Redesigning a Minibinder for Ribosomal Protein uL10

The target was uL10, a protein of the large ribosomal subunit, from Cytophagales.

Target sequence: MNRDQKTQVVKDLVEKFSNSANFYLTDSSGMSVAQTNALRRACFDKGIEYRVAKNTLIRKALEQIEGDFEPLVEQGALKGFSAIMFSPETAKLPAQIIKDFRKKNKLEKPLFKAASVETALFIGEKQLNMLSEIKSKDEVLGEVIMLLQSPARTVTAAILSGGGRVAAMVKGIAEKGE

The site comprised a largely hydrophobic helical surface, its flanking loops and neighboring strands. A 68-residue minibinder lay against it, mainly through its first and third helices.

Starting binder: SPEIARLLVEFARPPSFTRAEAEDFLRRMRRALDADPGVPPENRRRVMELFESYFEINVFAQEDLAHQ

Here is the predicted structure of the unmutated complex.
């Protein structure tokens, strides 16, 4: 790869990082071509871009975007084989793809190295399960309301209407003094 | 209970919680749940687990990384 090609790769990566609220660093080394293509397909089907890149180019791209990514370097997340999973909106999807892929194929790959969720860093394999279970505020409220057995017809209608109505209905219940 | 409903509104209102606010919310929610005889003990535990998990990811873990 010549200097012009490296410069273009860094520019492409900067754009991808800038347009994605979330990204994951993985290691898929040792996977067959068929296995890698299956992983890439699984990512594509969920709107996740999977991209292999040299660590030096990833580091150069990260230096050009907002955030402190030095812990990734310090903890070895940019060593060895690196592939990036870009998730523009949903933080948990890449984690779920990784866990599901490993289970379905009876593999230990791809290895999870790190994730950036908006600006927060999660480093090391033990973070993967937590990332796969991240719930939004609206999801938490919906589950809590179901567990509290609030007036079932009102809660059910609000949940079916979408997350925004959950907040409004909870406020209405509080104002009625239930 | 009215206290539980007020706490749910507080949780739903934006934008974010500090560590102290999250810990205070958890304490007040547990107390309100324990005081409500209409909420089964298993459901009290599950509700607390949902809030604790949310705050762990969105508040506590973020603060820990910032102070490394």
């Amino acid at each position: 790869m010549n200097r012009d090609q490296k410069t273009q790769v860094v520019k492409d990566l900067v754009e991808k990082f800038s347009n994605s609220a979330n990204f994951y660093l993985t290691d898929s080394s040792g996977m067959s071509v068929a296995q890698t293509n299956a992983l890439r397909r699984a990512c594509f089907d969920k709107g996740i871009e999977y991209r292999v890149a040299k660590n030096t180019l990833i580091r150069k791209a990260l230096e050009q975007i907002e955030g402190d990514f030095e812990p990734l370097v310090e903890q070895g997340a940019l060593k060895g084989f690196s592939a990036i999973m870009f998730s523009p909106e949903t933080a948990k999807l890449p984690a779920q793809i990784i866990k599901d892929f490993r289970k379905k194929n009876k593999l230990e790959k791809p290895l999870f190295k790190a994730a950036s969720v908006e600006t927060a860093l999660f480093i090391g394999e033990k973070q993967l399960n937590m990332l796969s279970e991240i719930k939004s505020k609206d999801e938490v409220l919906g589950e809590v309301i179901m567990l509290l057995q609030s007036p079932a017809r009102t809660v059910t209608a609000a949940i079916l209407s979408g997350g925004g109505r959950v907040a409004a209905m909870v406020k209405g219940i509080a104002e009625k003094g239930e | 209970s009215p206290e539980i409903a007020r706490l749910l509104v507080e949780f739903a209102r934006p934008p974010s919680f500090t560590r102290a606010e999250a810990e205070d919310f958890l304490r007040r929610m547990r107390r309100a749940l324990d005081a409500d005889p209409g909420v089964p003990p298993e459901n009290r535990r599950r509700v607390m687990e949902l809030f604790e998990s949310y705050f762990e990811i969105n508040v506590f873990a973020q603060e820990d990384l910032a102070h490394q």

All structures and binding changes described here were computed, and none was measured in the laboratory. Each variant was made from the best design so far and compared with it.

1. The first variant was V39Q+Y54F+Q68Y. Binder V39 had rested on target L148 and Y54 on target K137 and V140, while binder Q68 grazed target Q75. Predicted binding was essentially unchanged, and the edits were dropped. Q39 and F54 kept their partners, Y68 found no steady one, and binder L65 lost target L121. The hydroxyl of Y54 appeared dispensable, at least in this combination.

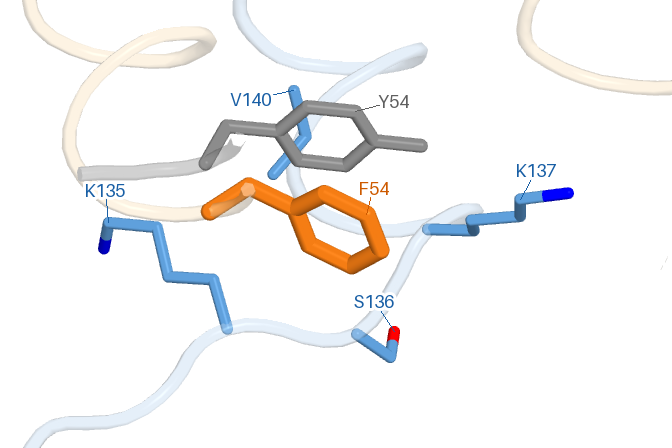
Y54F beside target K135, S136, K137 and V140, with the old side chain gray, the new one orange and target residues blue. These views use one predicted model apiece and draw its polar contacts as dashes; the description keeps to bonds found in a majority of the models.

2. A5V enlarged a first-helix alanine that lay against target A174. The variant and the starting design were predicted to bind about equally, so alanine stayed. Valine made no steady target contact, suggesting that the original one contributed little.

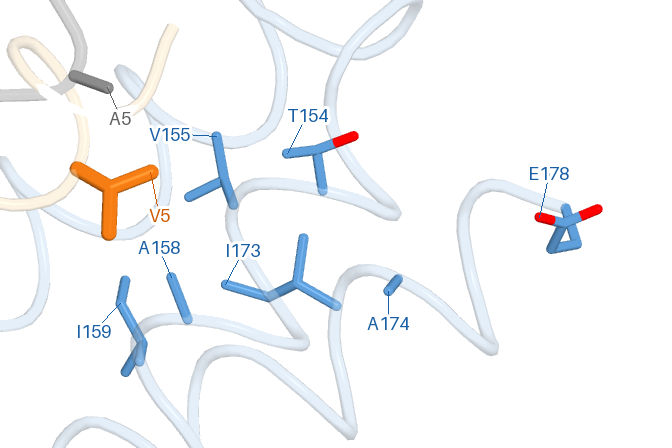
A5V with target residues including I173, A174 and E178.

3. In P2R+A5R+L50F, the replaced residues had touched target E178 (P2), A174 (A5), and K135, E143 and V144 (L50). Predicted binding diminished, and the variant was discarded. It could not be placed on the target with confidence, so its contacts offered no explanation and no single edit could be blamed.

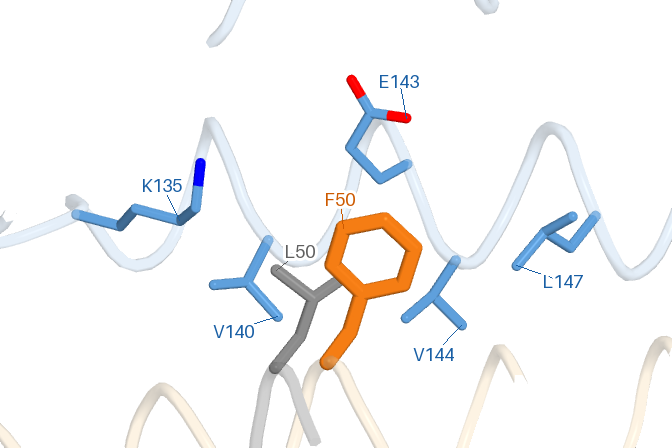
L50F with target K135, V140, E143, V144 and L147.

4. L50Q put an amide in place of the third-helix leucine that met target K135, E143 and V144. The prediction showed no clear change, and leucine was retained. Glutamine still packed against E143 and V144 and hydrogen-bonded to K135. With charged and hydrophobic neighbors side by side, this position could plausibly trade some nonpolar contact for a polar bond.

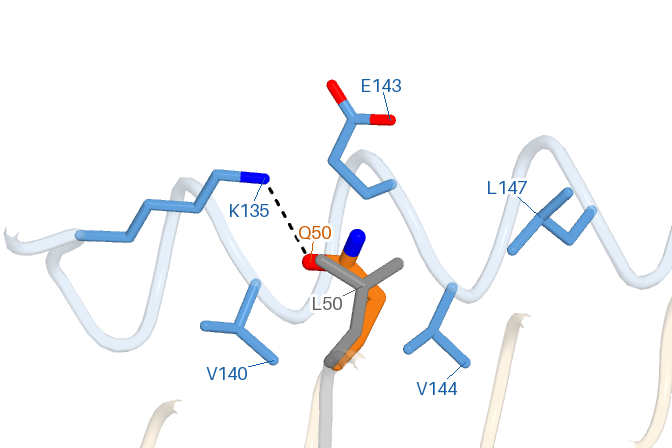
L50Q with target K135, V140, E143, V144 and L147.

5. L50N tested a shorter amide against the same target residues, K135, E143 and V144. Its modelled binding matched that of the starting design, which remained in place. Asparagine reproduced the contacts of glutamine, and binder L65 picked up target I123. Amides of either length thus seemed tolerated here, without advantage.

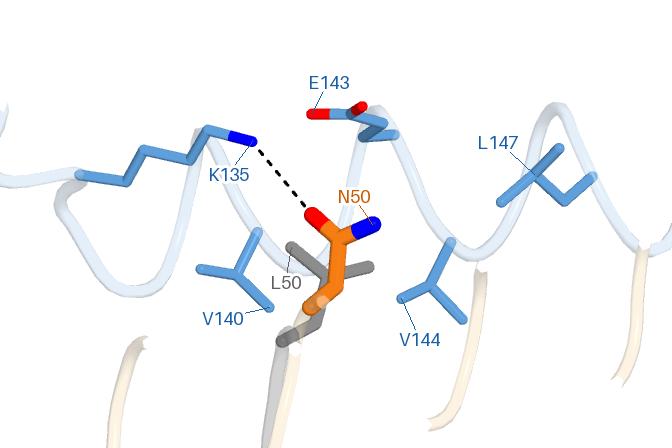
L50N with target K135, V140, E143, V144 and L147.

6. Next came S1Y+P14Y+N43V. Binder S1 had no steady partner, P14 brushed target K137, and N43 hydrogen-bonded to the backbone of target L147. Predicted binding was preserved, and the edits were not adopted. Y1 bonded to the backbone of target L148, and the backbone of Y14 to K137, while V43 exchanged the hydrogen bond to L147 for packing. Gains and losses may have cancelled.

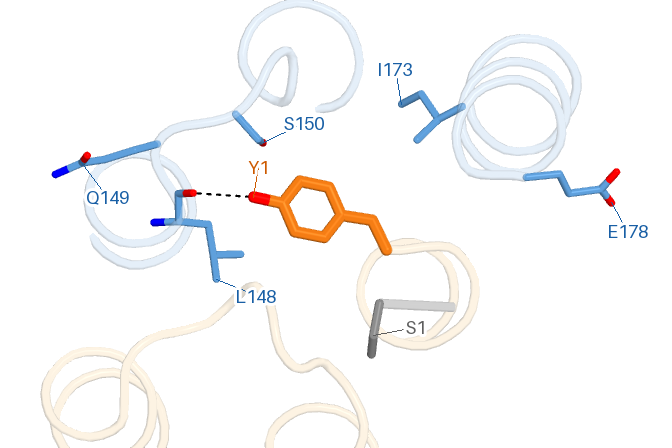
S1Y with target residues including L148, Q149 and S150.

7. P15G replaced a binder loop proline that made only slight contact with target K137. The variant looked no different in predicted binding and was set aside. The glycine backbone hydrogen-bonded to K137, but glycine also makes a loop more flexible, which may have offset any benefit.

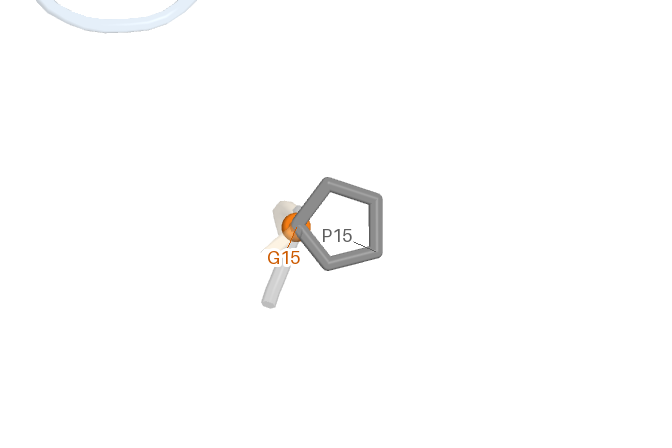
P15G, with the old binder laid onto the new pose and no target residue close enough to be drawn.

8. P15K gave the same position, at the fringe of target K137, a long cationic side chain. Variant and starting design again came out level in the prediction, and proline stayed. Lysine, like glycine, bonded to K137 through its backbone. That such different residues behaved alike suggested that neither this bond nor the side chain mattered much.

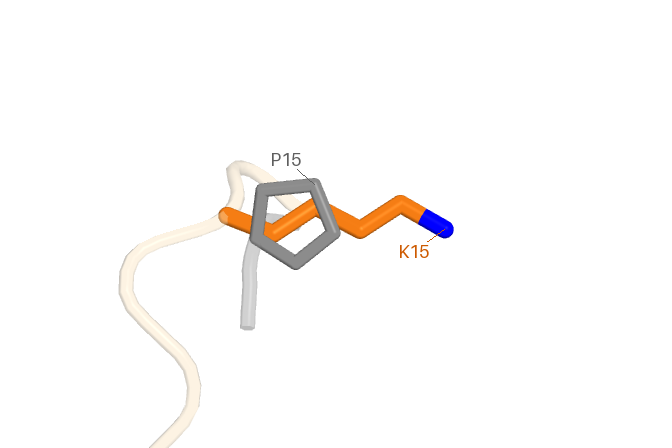
P15K, with no target residue close enough to be drawn.

9. A66R changed an alanine near the end of the third helix that had no steady target contact. Predicted binding was greatly enhanced, and this became the best design so far. Arginine formed a salt bridge with target D68 and hydrogen bonds to the backbones of target D68 and T119, although binder I57 lost target I134. Its length and positive guanidinium group probably let it engage an acidic site beyond the reach of alanine.

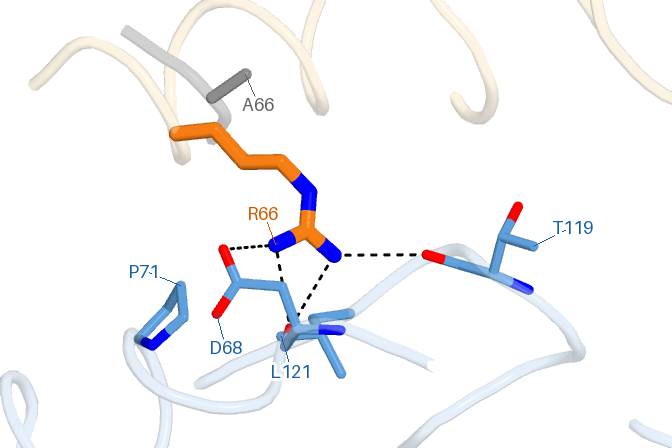
A66R with target D68, P71, T119 and L121.

10. With R66 carried forward, R46Y replaced a third-helix arginine lying on target L147. The edit looked neutral in the prediction and was not kept. Tyrosine also lay on L147, and binder A5 regained target A174. An aromatic ring could apparently cover this leucine about as well as the aliphatic stem of arginine.

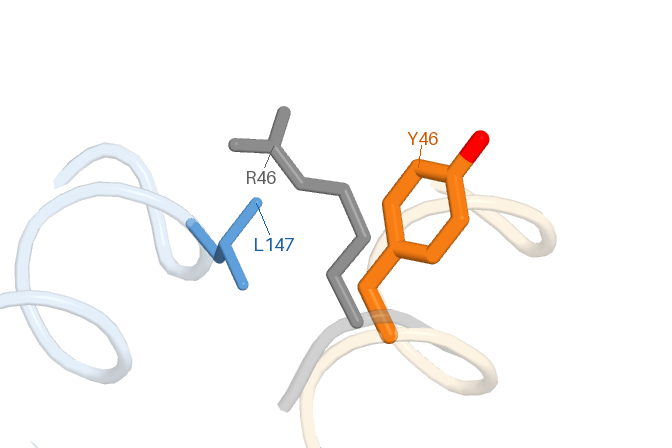
R46Y beside target L147.

11. N58Q lengthened a third-helix asparagine that just reached target A120. Against the A66R design, its predicted binding was about the same, so asparagine remained. Glutamine skimmed target V117, E118, A120 and I134 without packing firmly on any. A flexible amide was probably a poor match for this mostly nonpolar patch.

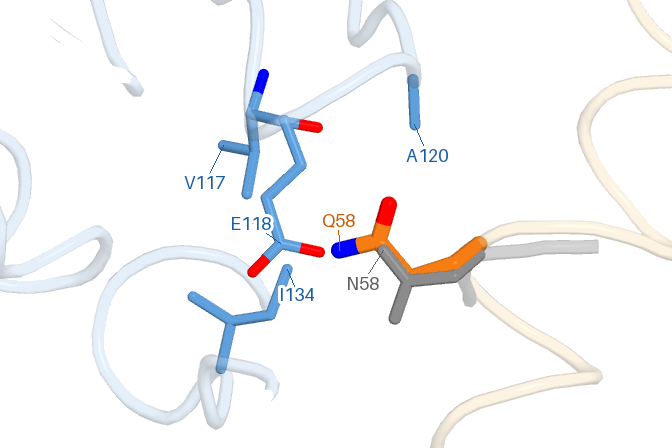
N58Q with target V117, E118, A120 and I134.

12. V39I added a methylene group to the binder loop residue resting on target L148. Modelled binding held steady, and the edit was dropped. Isoleucine met the same leucine, as glutamine had in variant 1, so the extra bulk seemed to find nothing further to cover.

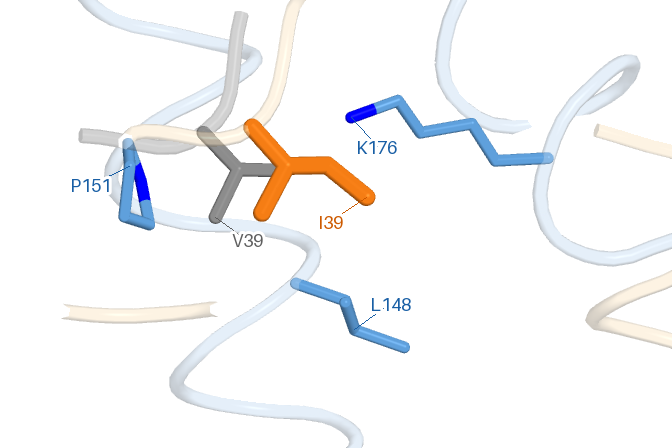
V39I with target L148, P151 and K176.

13. The next variant was A5K+I57N+N58F. In the best design so far, binder A5 had no steady contact, I57 packed against target F122 and M130, and N58 grazed target A120. The prediction showed a large improvement, and all three edits were carried forward. K5 had no steady partner and N57 kept those of isoleucine, whereas F58 packed against target V117, A120 and I134. Binder R66 also gained packing on target D68. An aromatic ring filling the patch that glutamine had only skimmed was the likeliest explanation, though no variant isolated it.

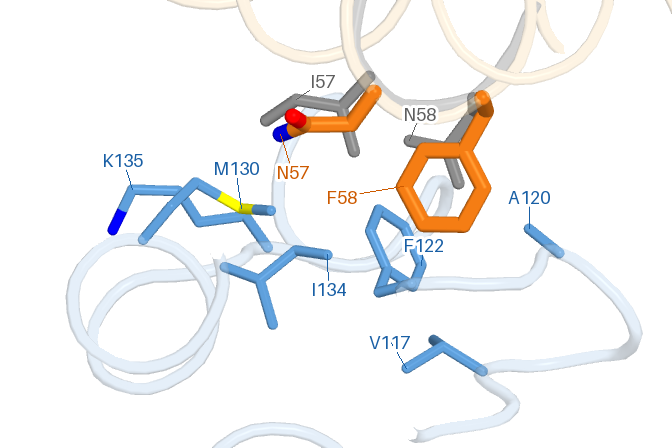
I57N+N58F with target residues including V117, A120, F122, M130 and I134.

14. R66E reversed the charge of the binder residue that was salt-bridged and hydrogen-bonded to target D68. The variant was predicted to bind more weakly than its parent, and arginine stayed. Glutamate made no steady target contact, and binder F11 lost target L141. A carboxylate cannot donate those hydrogen bonds and would be repelled by aspartate, which supported the interpretation of variant 9.

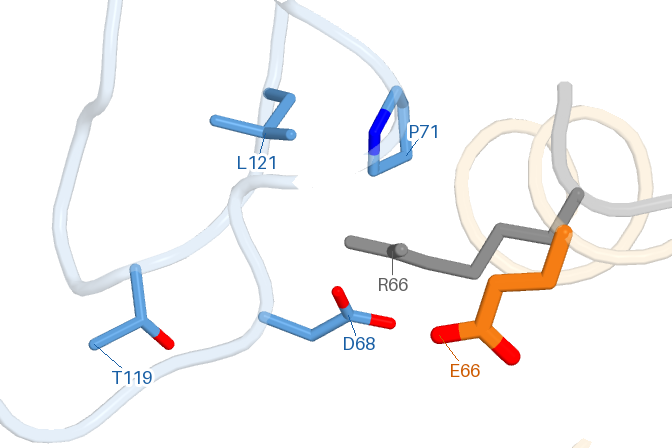
R66E with target D68, P71, T119 and L121.

15. L8P put proline into the first helix, where leucine had packed against target L141. Predicted binding was enhanced, and the variant became the best design so far. Proline only brushed target L141, V144 and L148. Elsewhere, binder I4 gained target L148, N43 packed on target L147, and binder Q68 hydrogen-bonded to target Q75, while V47 lost L148. Proline usually disturbs helices, and its own contacts did not explain the gain; a small resettling of the binder may have been responsible.

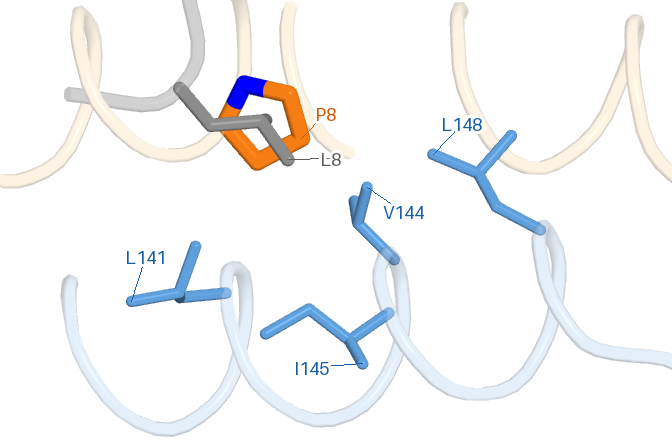
L8P with target L141, V144, I145 and L148.

16. In P37E+V39L+N57P, binder P37 had lightly touched target T156 and L160, V39 had rested on target L148, and N57 on target F122 and M130. This looked like a step backward in the prediction, and the variant was discarded. E37 had no steady partner, L39 added target R153, and P57 kept the old contacts. The pose shifted: binder F17 reached target I173 and K176, and binder E21 formed a salt bridge with K176, but I4 lost L148 and F11 lost both its packing and its backbone bond to target K137. Proline may have strained the third helix, although the edits were not separated.

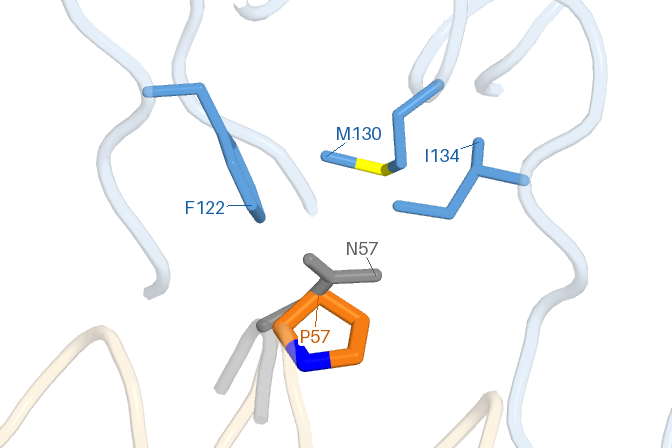
N57P with target F122, M130 and I134.

17. L50A+F51L+L65K altered three third-helix residues. L50 had contacted target K135, E143 and V144, F51 target V140 and V144, and L65 target P71, L121 and I123. The variant was predicted to bind less tightly than the best design so far and was not kept. A50 merely grazed V140 and E143, L51 retained only V144, and K65 traded its packing for a hydrogen bond to the L121 backbone. Binder V47 regained target L148, but the salt bridge from binder R46 to target E143 and the bond from binder Q68 to target Q75 disappeared. Reduced hydrophobic coverage was a likely cause, though its division among the edits was unknown.

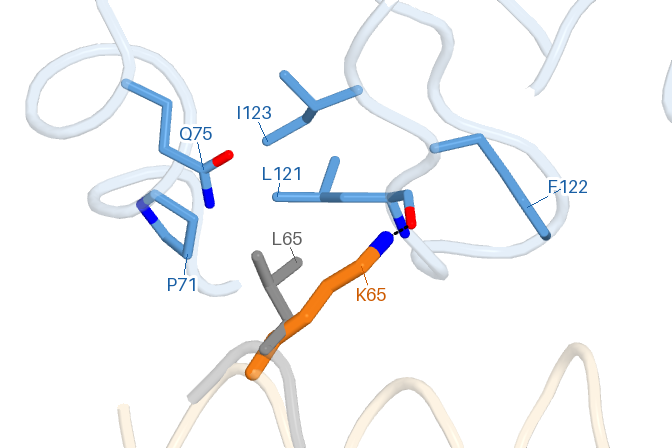
L65K with target P71, Q75, L121, F122 and I123.

The best design overall was variant 15, which carried A5K+L8P+I57N+N58F+A66R. It had a confidently modelled interface and far better predicted binding than the starting design.

Final binder: SPEIKRLPVEFARPPSFTRAEAEDFLRRMRRALDADPGVPPENRRRVMELFESYFENFVFAQEDLRHQ

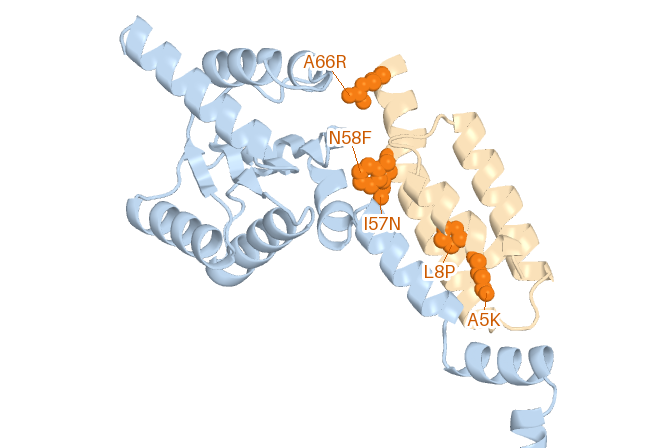
The final complex, with the target pale blue, the binder pale orange and side chains that differ from the start as orange spheres.

For this target, the predictions favored a hydrophobic interface with a charged anchor at its edge. The clearest preference was for arginine at binder position 66, facing target D68. Phenylalanine at 58, over target V117, A120 and I134, was also favored, though tested only alongside other edits. Binder F11, V47, F51 and Y54 supplied nonpolar cover along the target helix from K137 to L147, while L65 covered target P71, L121 and I123. Proline at binder position 8 helped for uncertain reasons.

Binder positions 15, 39, 46 and 50 accepted some substitutions without predicted gain, and added hydrogen bonds often brought none. The predictions argued against an acidic residue at 66 and, less decisively, against shrinking 50 and 51 while charging 65, or combining a proline at 57 with loop edits in a way that pulled binder F11 off target K137.